# A minibinder for a bacterial thioesterase domain-containing protein

The target was a thioesterase domain-containing protein from bacteria.

Target sequence: MEEYRHKLDFLVRDYECDLEGIVNNAVYMHYLEHARHEFLKTLEIDFSEFSKNNINLVVVKAELNYKKYLTSGDRFWVGTNLSRFSPLRFAFNQTIHLYPDDKVALTAFTVCTAIDERKKPILPEKIKNLFENN

Starting binder: SFTMTDEELQDSKEDAAVLLEDADEAELEIKDGTLSAVAIAPNAFLKFSLSKKGDYRYILIVLGEREEKAFKVNSLAKAGQAISNVVKEFFKDQ

Here is the predicted structure of the unmutated complex.
Amino acid sequence: MEEYRHKLDFLVRDYECDLEGIVNNAVYMHYLEHARHEFLKTLEIDFSEFSKNNINLVVVKAELNYKKYLTSGDRFWVGTNLSRFSPLRFAFNQTIHLYPDDKVALTAFTVCTAIDERKKPILPEKIKNLFENN
Amino acid sequence: SFTMTDEELQDSKEDAAVLLEDADEAELEIKDGTLSAVAIAPNAFLKFSLSKKGDYRYILIVLGEREEKAFKVNSLAKAGQAISNVVKEFFKDQ
């Protein structure tokens, strides 16, 4: 059974759907991004503080596997895990699960890096420390 | 058991090159599934290698003090940390 470090509940809104009531494929990236930001907030990683220091998180690779459509009024949740990918890169593993039976609607693998004011890849200490603890 | 993909090893090489960009000299290569790096700075020398199976070793000389270690890493997190840590030490007294 898969364990997630973070879970976030969502409800599909009508304006997110096309005329057939199906969620636009690009909207899934917004769900995943929101879940990543909420997860990082629980780890006391504040994007506004990063922005003040001219540090921006950048997606360098995203792989999404669409398994089931979401439709207007569907309730779902996003499970999020974080891992290190390379010396300067880290990755999120995320899955969208439909209520009530938790069927998988989408899986995602997102590789990120942080970029400083000189557009140089860095690994911020707050993120590095997530991998150094027991 | 832990094994890195070719992509993961290549990305580790690219990240190590960024980490070593301020060295006087740095050479990195991947050969036969092993990332190797050599770096030179005024008061430091570093050589390390990392295989896809996590065999990690380094020689570090800083201000004439030599350190040599070899150990196995069992995750991408530990591999990345091992490279980042030794490069940090290489630049410590610059």
């Amino acid at each position: 059974m898969e364990e997630y470090r973070h879970k976030l509940d969502f409800l599909v809104r009508d304006y997110e759907c096309d005329l057939e009531g199906i969620v636009n494929n690009a909207v899934y990236m917004h769900y995943l991004e929101h879940a990543r930001h909420e997860f990082l907030k629980t780890l006391e990683i504040d994007f506004s503080e990063f922005s003040k220091n001219n540090i921006n998180l950048v997606v360098v690779k995203a792989e999404l596997n669409y398994k089931k459509y979401l439709t207007s009024g569907d309730r779902f949740w996003v499970g999020t895990n974080l891992s290190r990918f390379s010396p300067l890169r880290f990755a999120f593993n995320q899955t969208i699960h439909l209520y009530p039976d938790d069927k998988v609607a989408l899986t995602a693998f997102t590789v990120c890096t942080a970029i400083d004011e000189r557009k140089k890849p860095i690994l911020p200490e707050k993120i590095k420390n997530l991998f150094e603890n027991n | 058991s832990f094994t890195m993909t070719d992509e993961e090893l290549q990305d580790s090489k690219e990240d190590a090159a960024v980490l070593l960009e301020d060295a006087d000299e740095a050479e990195l290569e991947i050969k036969d599934g092993t990332l190797s790096a050599v770096a030179i700075a005024p008061n430091a020398f570093l050589k390390f290698s990392l295989s896809k199976k996590g065999d990690y070793r380094y020689i570090l000389i800083v201000l004439g003090e030599r350190e040599e270690k070899a150990f196995k890493v069992n995750s991408l997190a530990k591999a990345g940390q091992a490279i980042s840590n030794v490069v940090k030490e290489f630049f410590k007294d610059q």

Every structure and outcome here was computed rather than measured, so real binding may differ.

## The binder's two helices

We began with Q to L at position 81, in helix 2, where the glutamine only grazed the target's R84, F131 and E132. The model predicted impaired binding and could not place the mutant with confidence. Perhaps leucine was a poor match for the charged neighbours.

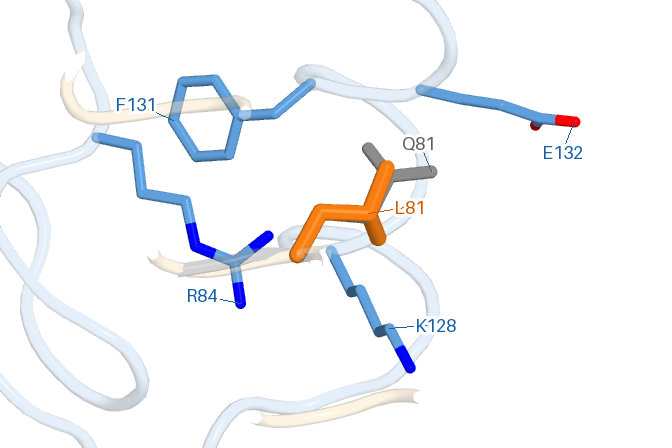
Q to L at binder position 81 near the target's R84, K128, F131 and E132, with the old side chain gray, the new one orange and target residues blue. Here and below, any dashes link polar atoms that lie close in one sampled model; the discussion ignores those that don't recur across predictions.

The next mutant combined E to V at position 8, D to Y at 11 and A to Y at 77. E8 and D11, in helix 1, rested on the target's F85, and D11 also formed a salt bridge with its R89. A77, in helix 2, lay against the target's R84. Predicted binding was far weaker than for the working design, still our starting sequence, and no reliable pose emerged. Lost charge or added bulk could have been responsible.

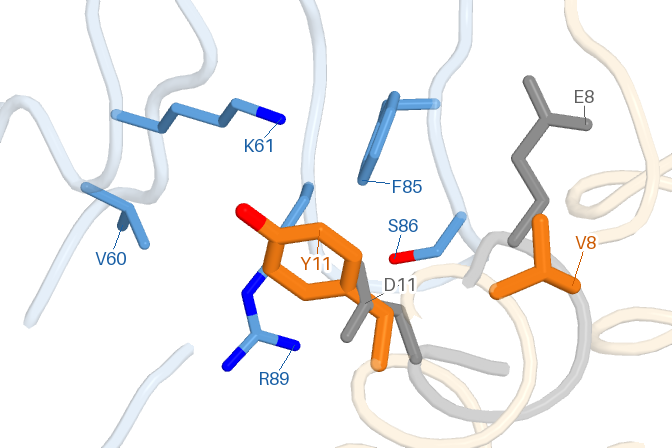
D to Y at position 11 and E to V at 8, with the target's K61, F85 and R89.

Then came E to D at position 8, E to A at 14 and L to I at 19. These helix 1 residues had, respectively, leaned on the target's F85, paired with its R89 and packed against its L88. The changes seemed to hurt badly in the prediction, leaving the pose uncertain. Alanine cannot form a salt bridge, but the two subtler edits may also have mattered.

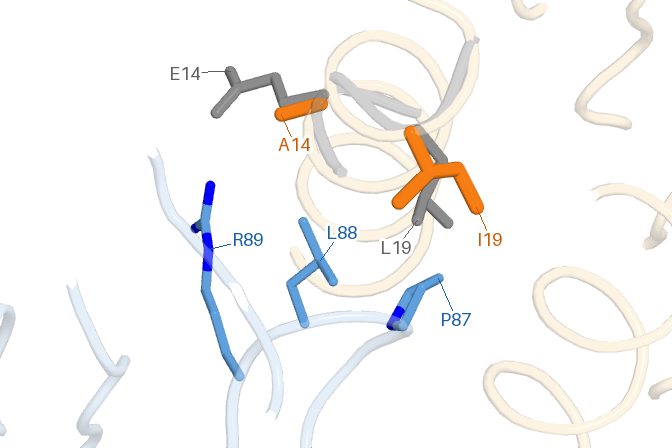
L to I at position 19 and E to A at 14, overlaid on the earlier pose beside the target's P87, L88 and R89.

Also in helix 1, we had S to Y at position 12, where the serine just brushed the target's S86 and P87. Against the working design, this mutant won on predicted affinity and was carried forward. The tyrosine lay across the target's F85, S86 and P87 and hydrogen-bonded to the backbone of F85, although the binder's A77 lost its contact. A large ring with a polar tip probably filled space that serine had left empty.

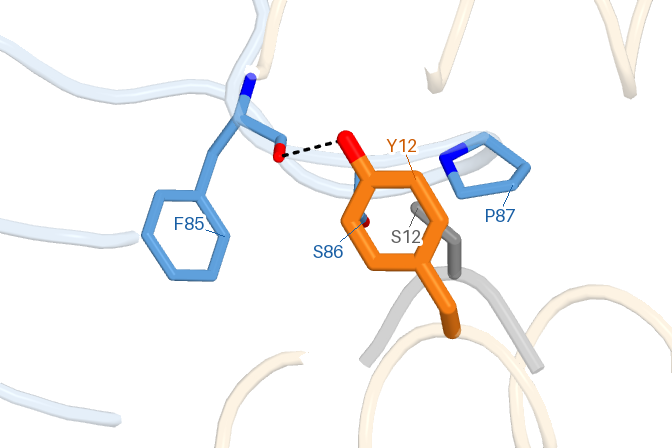
S to Y at position 12, with the target's F85, S86 and P87.

## The charged rim and the sheet

Next was K to E at position 88, in helix 2, where the lysine sat near the target's K128. Computed affinity improved, and we kept the edit. The glutamate formed a salt bridge with K128, while the binder's V18 slipped off the target's P121. Turning repulsion into attraction was the likely benefit.

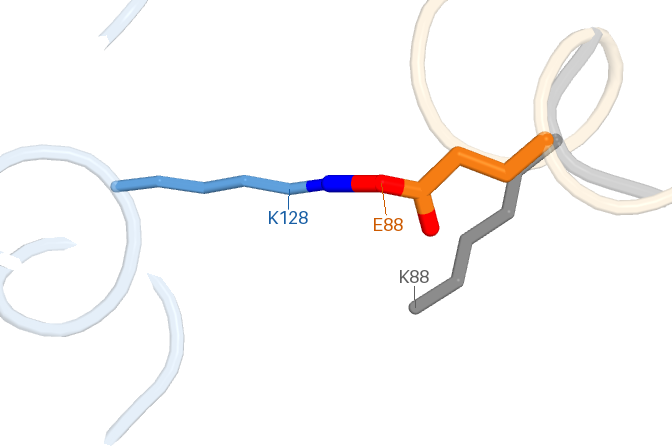
K to E at position 88, with the target's K128.

Another mutant carried E to Q at position 8, E to K at 21 and D to E at 22. E8 had rested on the target's F85. In the loop after helix 1, E21 had a salt bridge to the target's K120, which D22 hardly reached. The model predicted severely impaired binding, with no dependable pose. Putting a positive charge beside K120 was a plausible cause, though it was never tested alone.

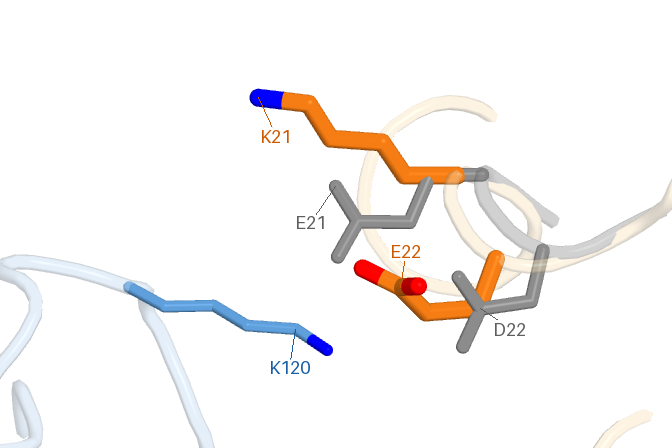
E to K at position 21 and D to E at 22, with the target's K120.

V to T at position 38 altered a residue in strand 2 that had no lasting contact with the target. Predicted binding strength was about level, so the working design stayed. The threonine made no contact either. Elsewhere, the binder's V18 regained the target's P121, D11 left the target's F85, and E88 neared the target's like-charged E125, with no evident net effect.

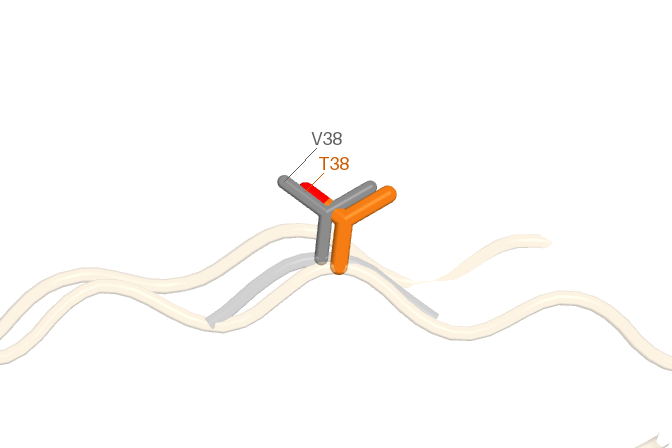
V to T at position 38, with no target residue close enough to draw.

## Across helix 2, the sheet and helix 1

We then had G to A at position 80 with Q to K at 81. The glycine had only skimmed the target's R84, S86 and P87, and the glutamine now lay against R84. The changes seemed to help predicted binding, and both joined the working design. A80 packed against all the residues glycine had skimmed, and K81 hydrogen-bonded to the backbone of the target's E132. Alanine may have filled a small gap and steadied the helix, while lysine offered a hydrogen-bond donor that leucine had lacked. Neither edit could claim the credit alone.

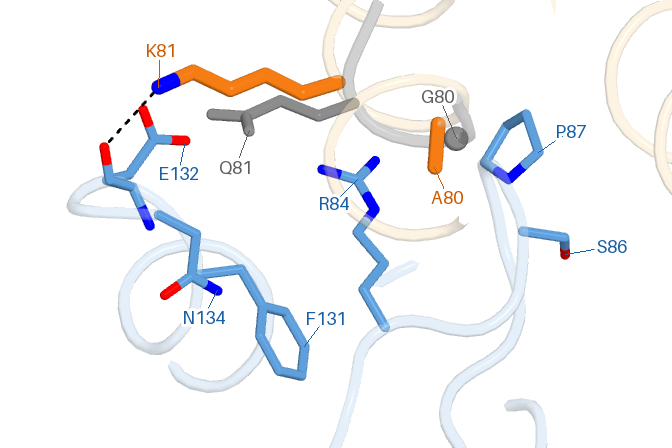
G to A at position 80 and Q to K at 81, with the target's R84, S86, P87 and E132.

V to T at position 38 came up again in this new background, where the valine still lay clear of the target. The mutant roughly tied with the working design on predicted affinity and was set aside. The threonine again found no partner.

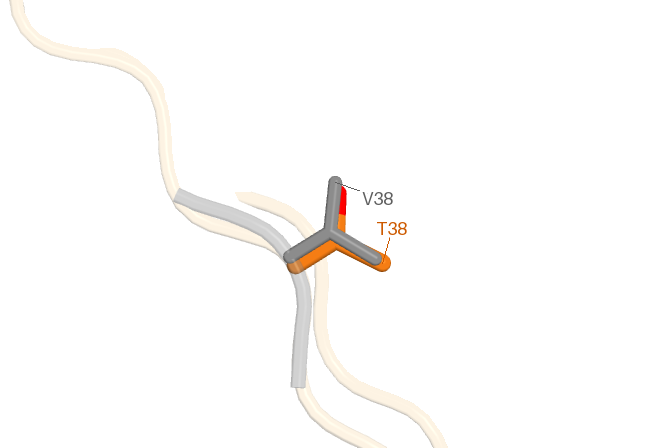
V to T at position 38 in the updated binder, with no target residue in range.

The following mutant combined E to N at position 21, A to S at 80 and E to Y at 88. The glutamates had paired with the target's K120 and K128, and the alanine had nestled against its R84, S86 and P87. Computed affinity declined, and we kept none of these edits. S80 preserved the packing and added a hydrogen bond to the target's S86 backbone, but neither N21 nor Y88 held on to the target. The lost salt bridges probably outweighed anything the serine offered.

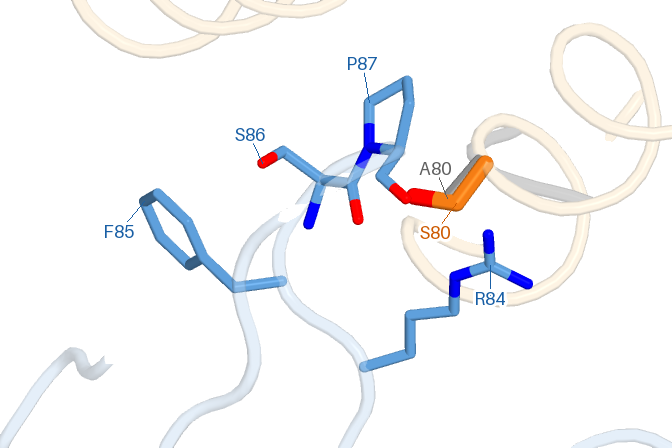
A to S at position 80, with the target's R84, F85, S86 and P87.

Then we had E to A at position 7, D to R at 15 and E to R at 88. E7 and E88 had paired with the target's K61 and K128. D15, in helix 1, had packed along the target's P87, L88 and R89, with hydrogen bonds to S86 and the L88 backbone and a salt bridge to R89. The model predicted greatly impaired binding and settled on no trustworthy pose. Removing acids and setting arginines opposite positive residues probably spoiled the charge match.

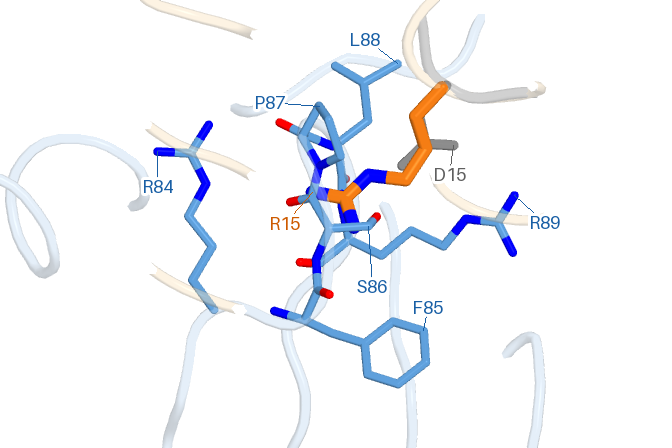
D to R at position 15, overlaid on the earlier pose beside the target's S86, P87, L88 and R89.

## The binder's strands

Y to F at position 56 removed a hydroxyl from a strand 4 residue with no stable target contact. Predicted binding strength was much the same, and the working design stood. The phenylalanine also stayed away from the target.

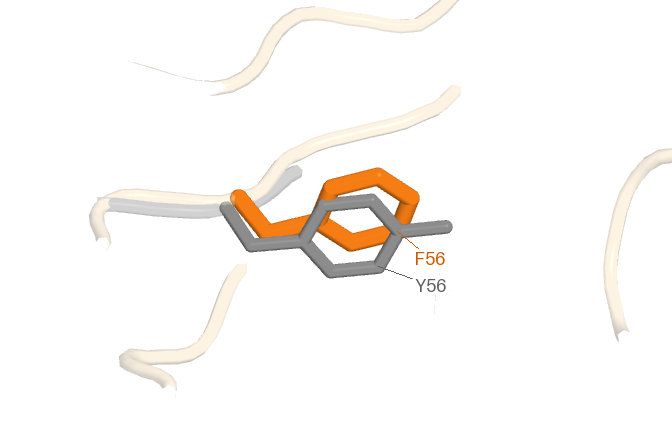
Y to F at position 56, with no target residue nearby to draw.

E to K at position 65 reversed a charge in strand 5, also outside the interface. The change seemed to do little to predicted binding and was not kept. The lysine was presumably too remote for its charge to matter.

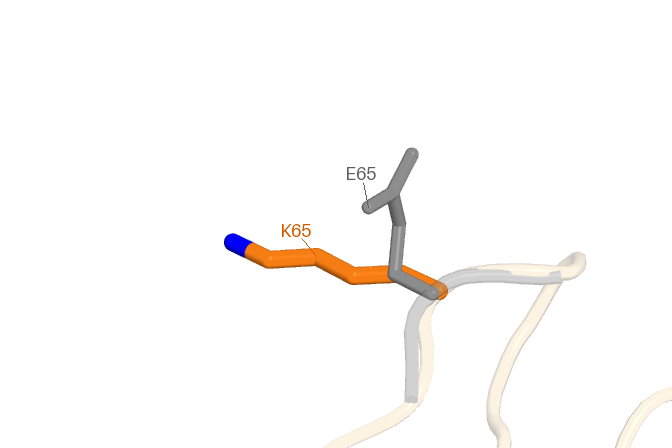
E to K at position 65, with no target residue within range.

Next came L to I at position 28 in strand 1, I to K at 40 in strand 2 and P to K at 42 in a loop. None of the old residues had a persistent target contact. Against the working design, the mutant won on predicted affinity, and all three edits were retained. The new residues made no contacts either, though the binder's L19 now also packed on the target's P87. The contacts did not really explain the gain, which may have been indirect.

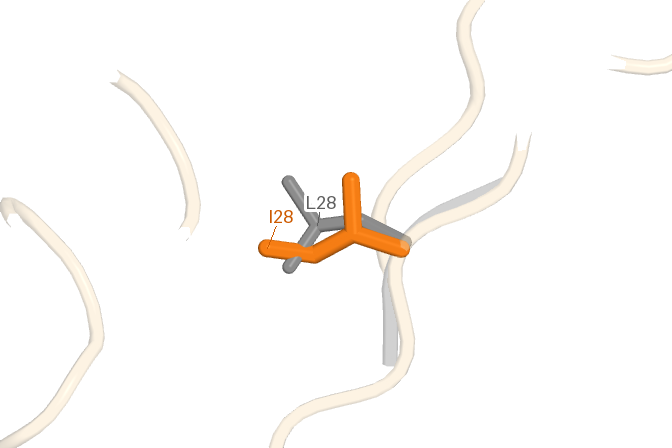
L to I at position 28, with no target residue close enough to show.

## Facing the target's S86 to R89

D to E at position 15 lengthened the acid that had engaged the target's S86, P87, L88 and R89. Computed affinity declined sharply, and the edit was dropped. E15 kept the hydrogen bonds and salt bridge but no longer touched P87. The binder's E8 left the target's F85, D11 stopped packing on R89, and E14 lost its salt bridge, although A77 regained the target's R84. The extra carbon probably nudged helix 1 out of its fit, so the same charge was not enough.

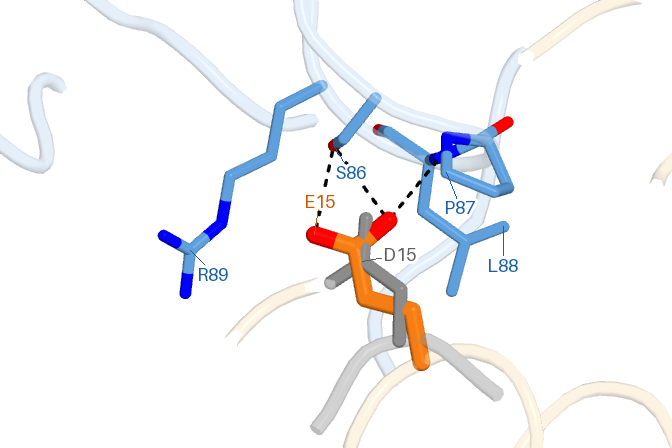
D to E at position 15, with the target's S86, P87, L88 and R89.

A to L at position 80 enlarged the residue tucked against the target's R84, S86 and P87. The model predicted heavily impaired binding and gave no convincing pose, so the alanine stayed. A space that had accommodated glycine, alanine and serine was probably too tight for leucine.

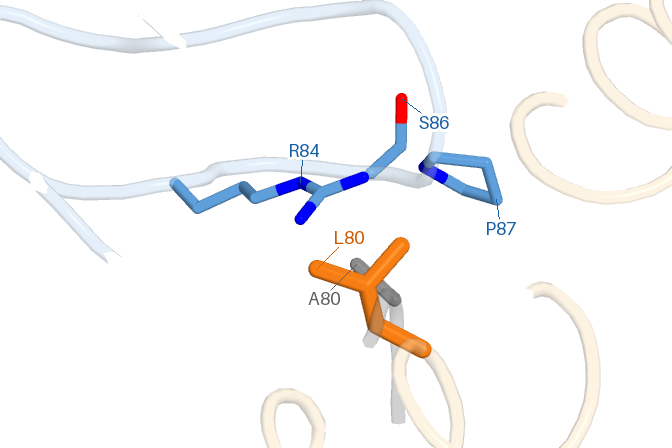
A to L at position 80, with the target's R84, S86 and P87.

## The whole interface

The best design carried Y12, I28, K40, K42, A80, K81 and E88. It was predicted to bind far better than the start, with a confidently modelled interface, although K81's hydrogen bond no longer appeared.

Final binder: SFTMTDEELQDYKEDAAVLLEDADEAEIEIKDGTLSAVAKAKNAFLKFSLSKKGDYRYILIVLGEREEKAFKVNSLAKAAKAISNVVEEFFKDQ

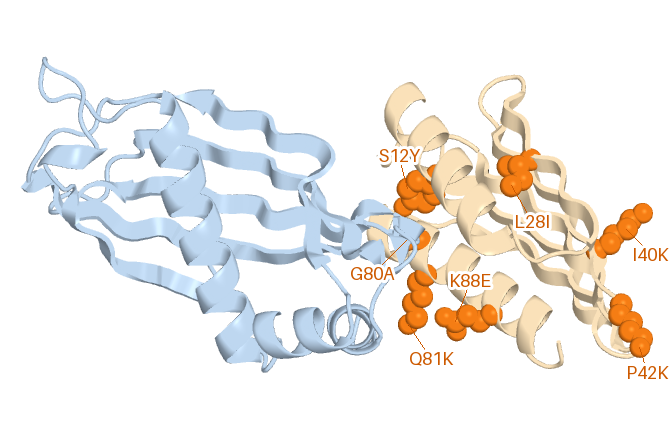
The final complex, with the target pale blue, the binder pale orange and the side chains that differ from the start as orange spheres.

The predictions favored close cover of the target's R84 to R89. On the binder, that meant a tyrosine at 12, a small residue at 80, and nonpolar side chains at 18, 19, 76 and 83 against the target's F85, P87 and L88. The binder's E8 also leaned on F85, and its S84 hydrogen-bonded to the target's R84.

They also favored acids facing the target's positive charges: binder D11, E14 and especially the short D15 around R89, E7 at K61, E21 at K120 and E88 at K128. Only for 15 and 88 did single edits support that choice. What the predictions disfavored was a longer acid at 15, leucine at 80 or 81, and combinations that removed or reversed those negative charges.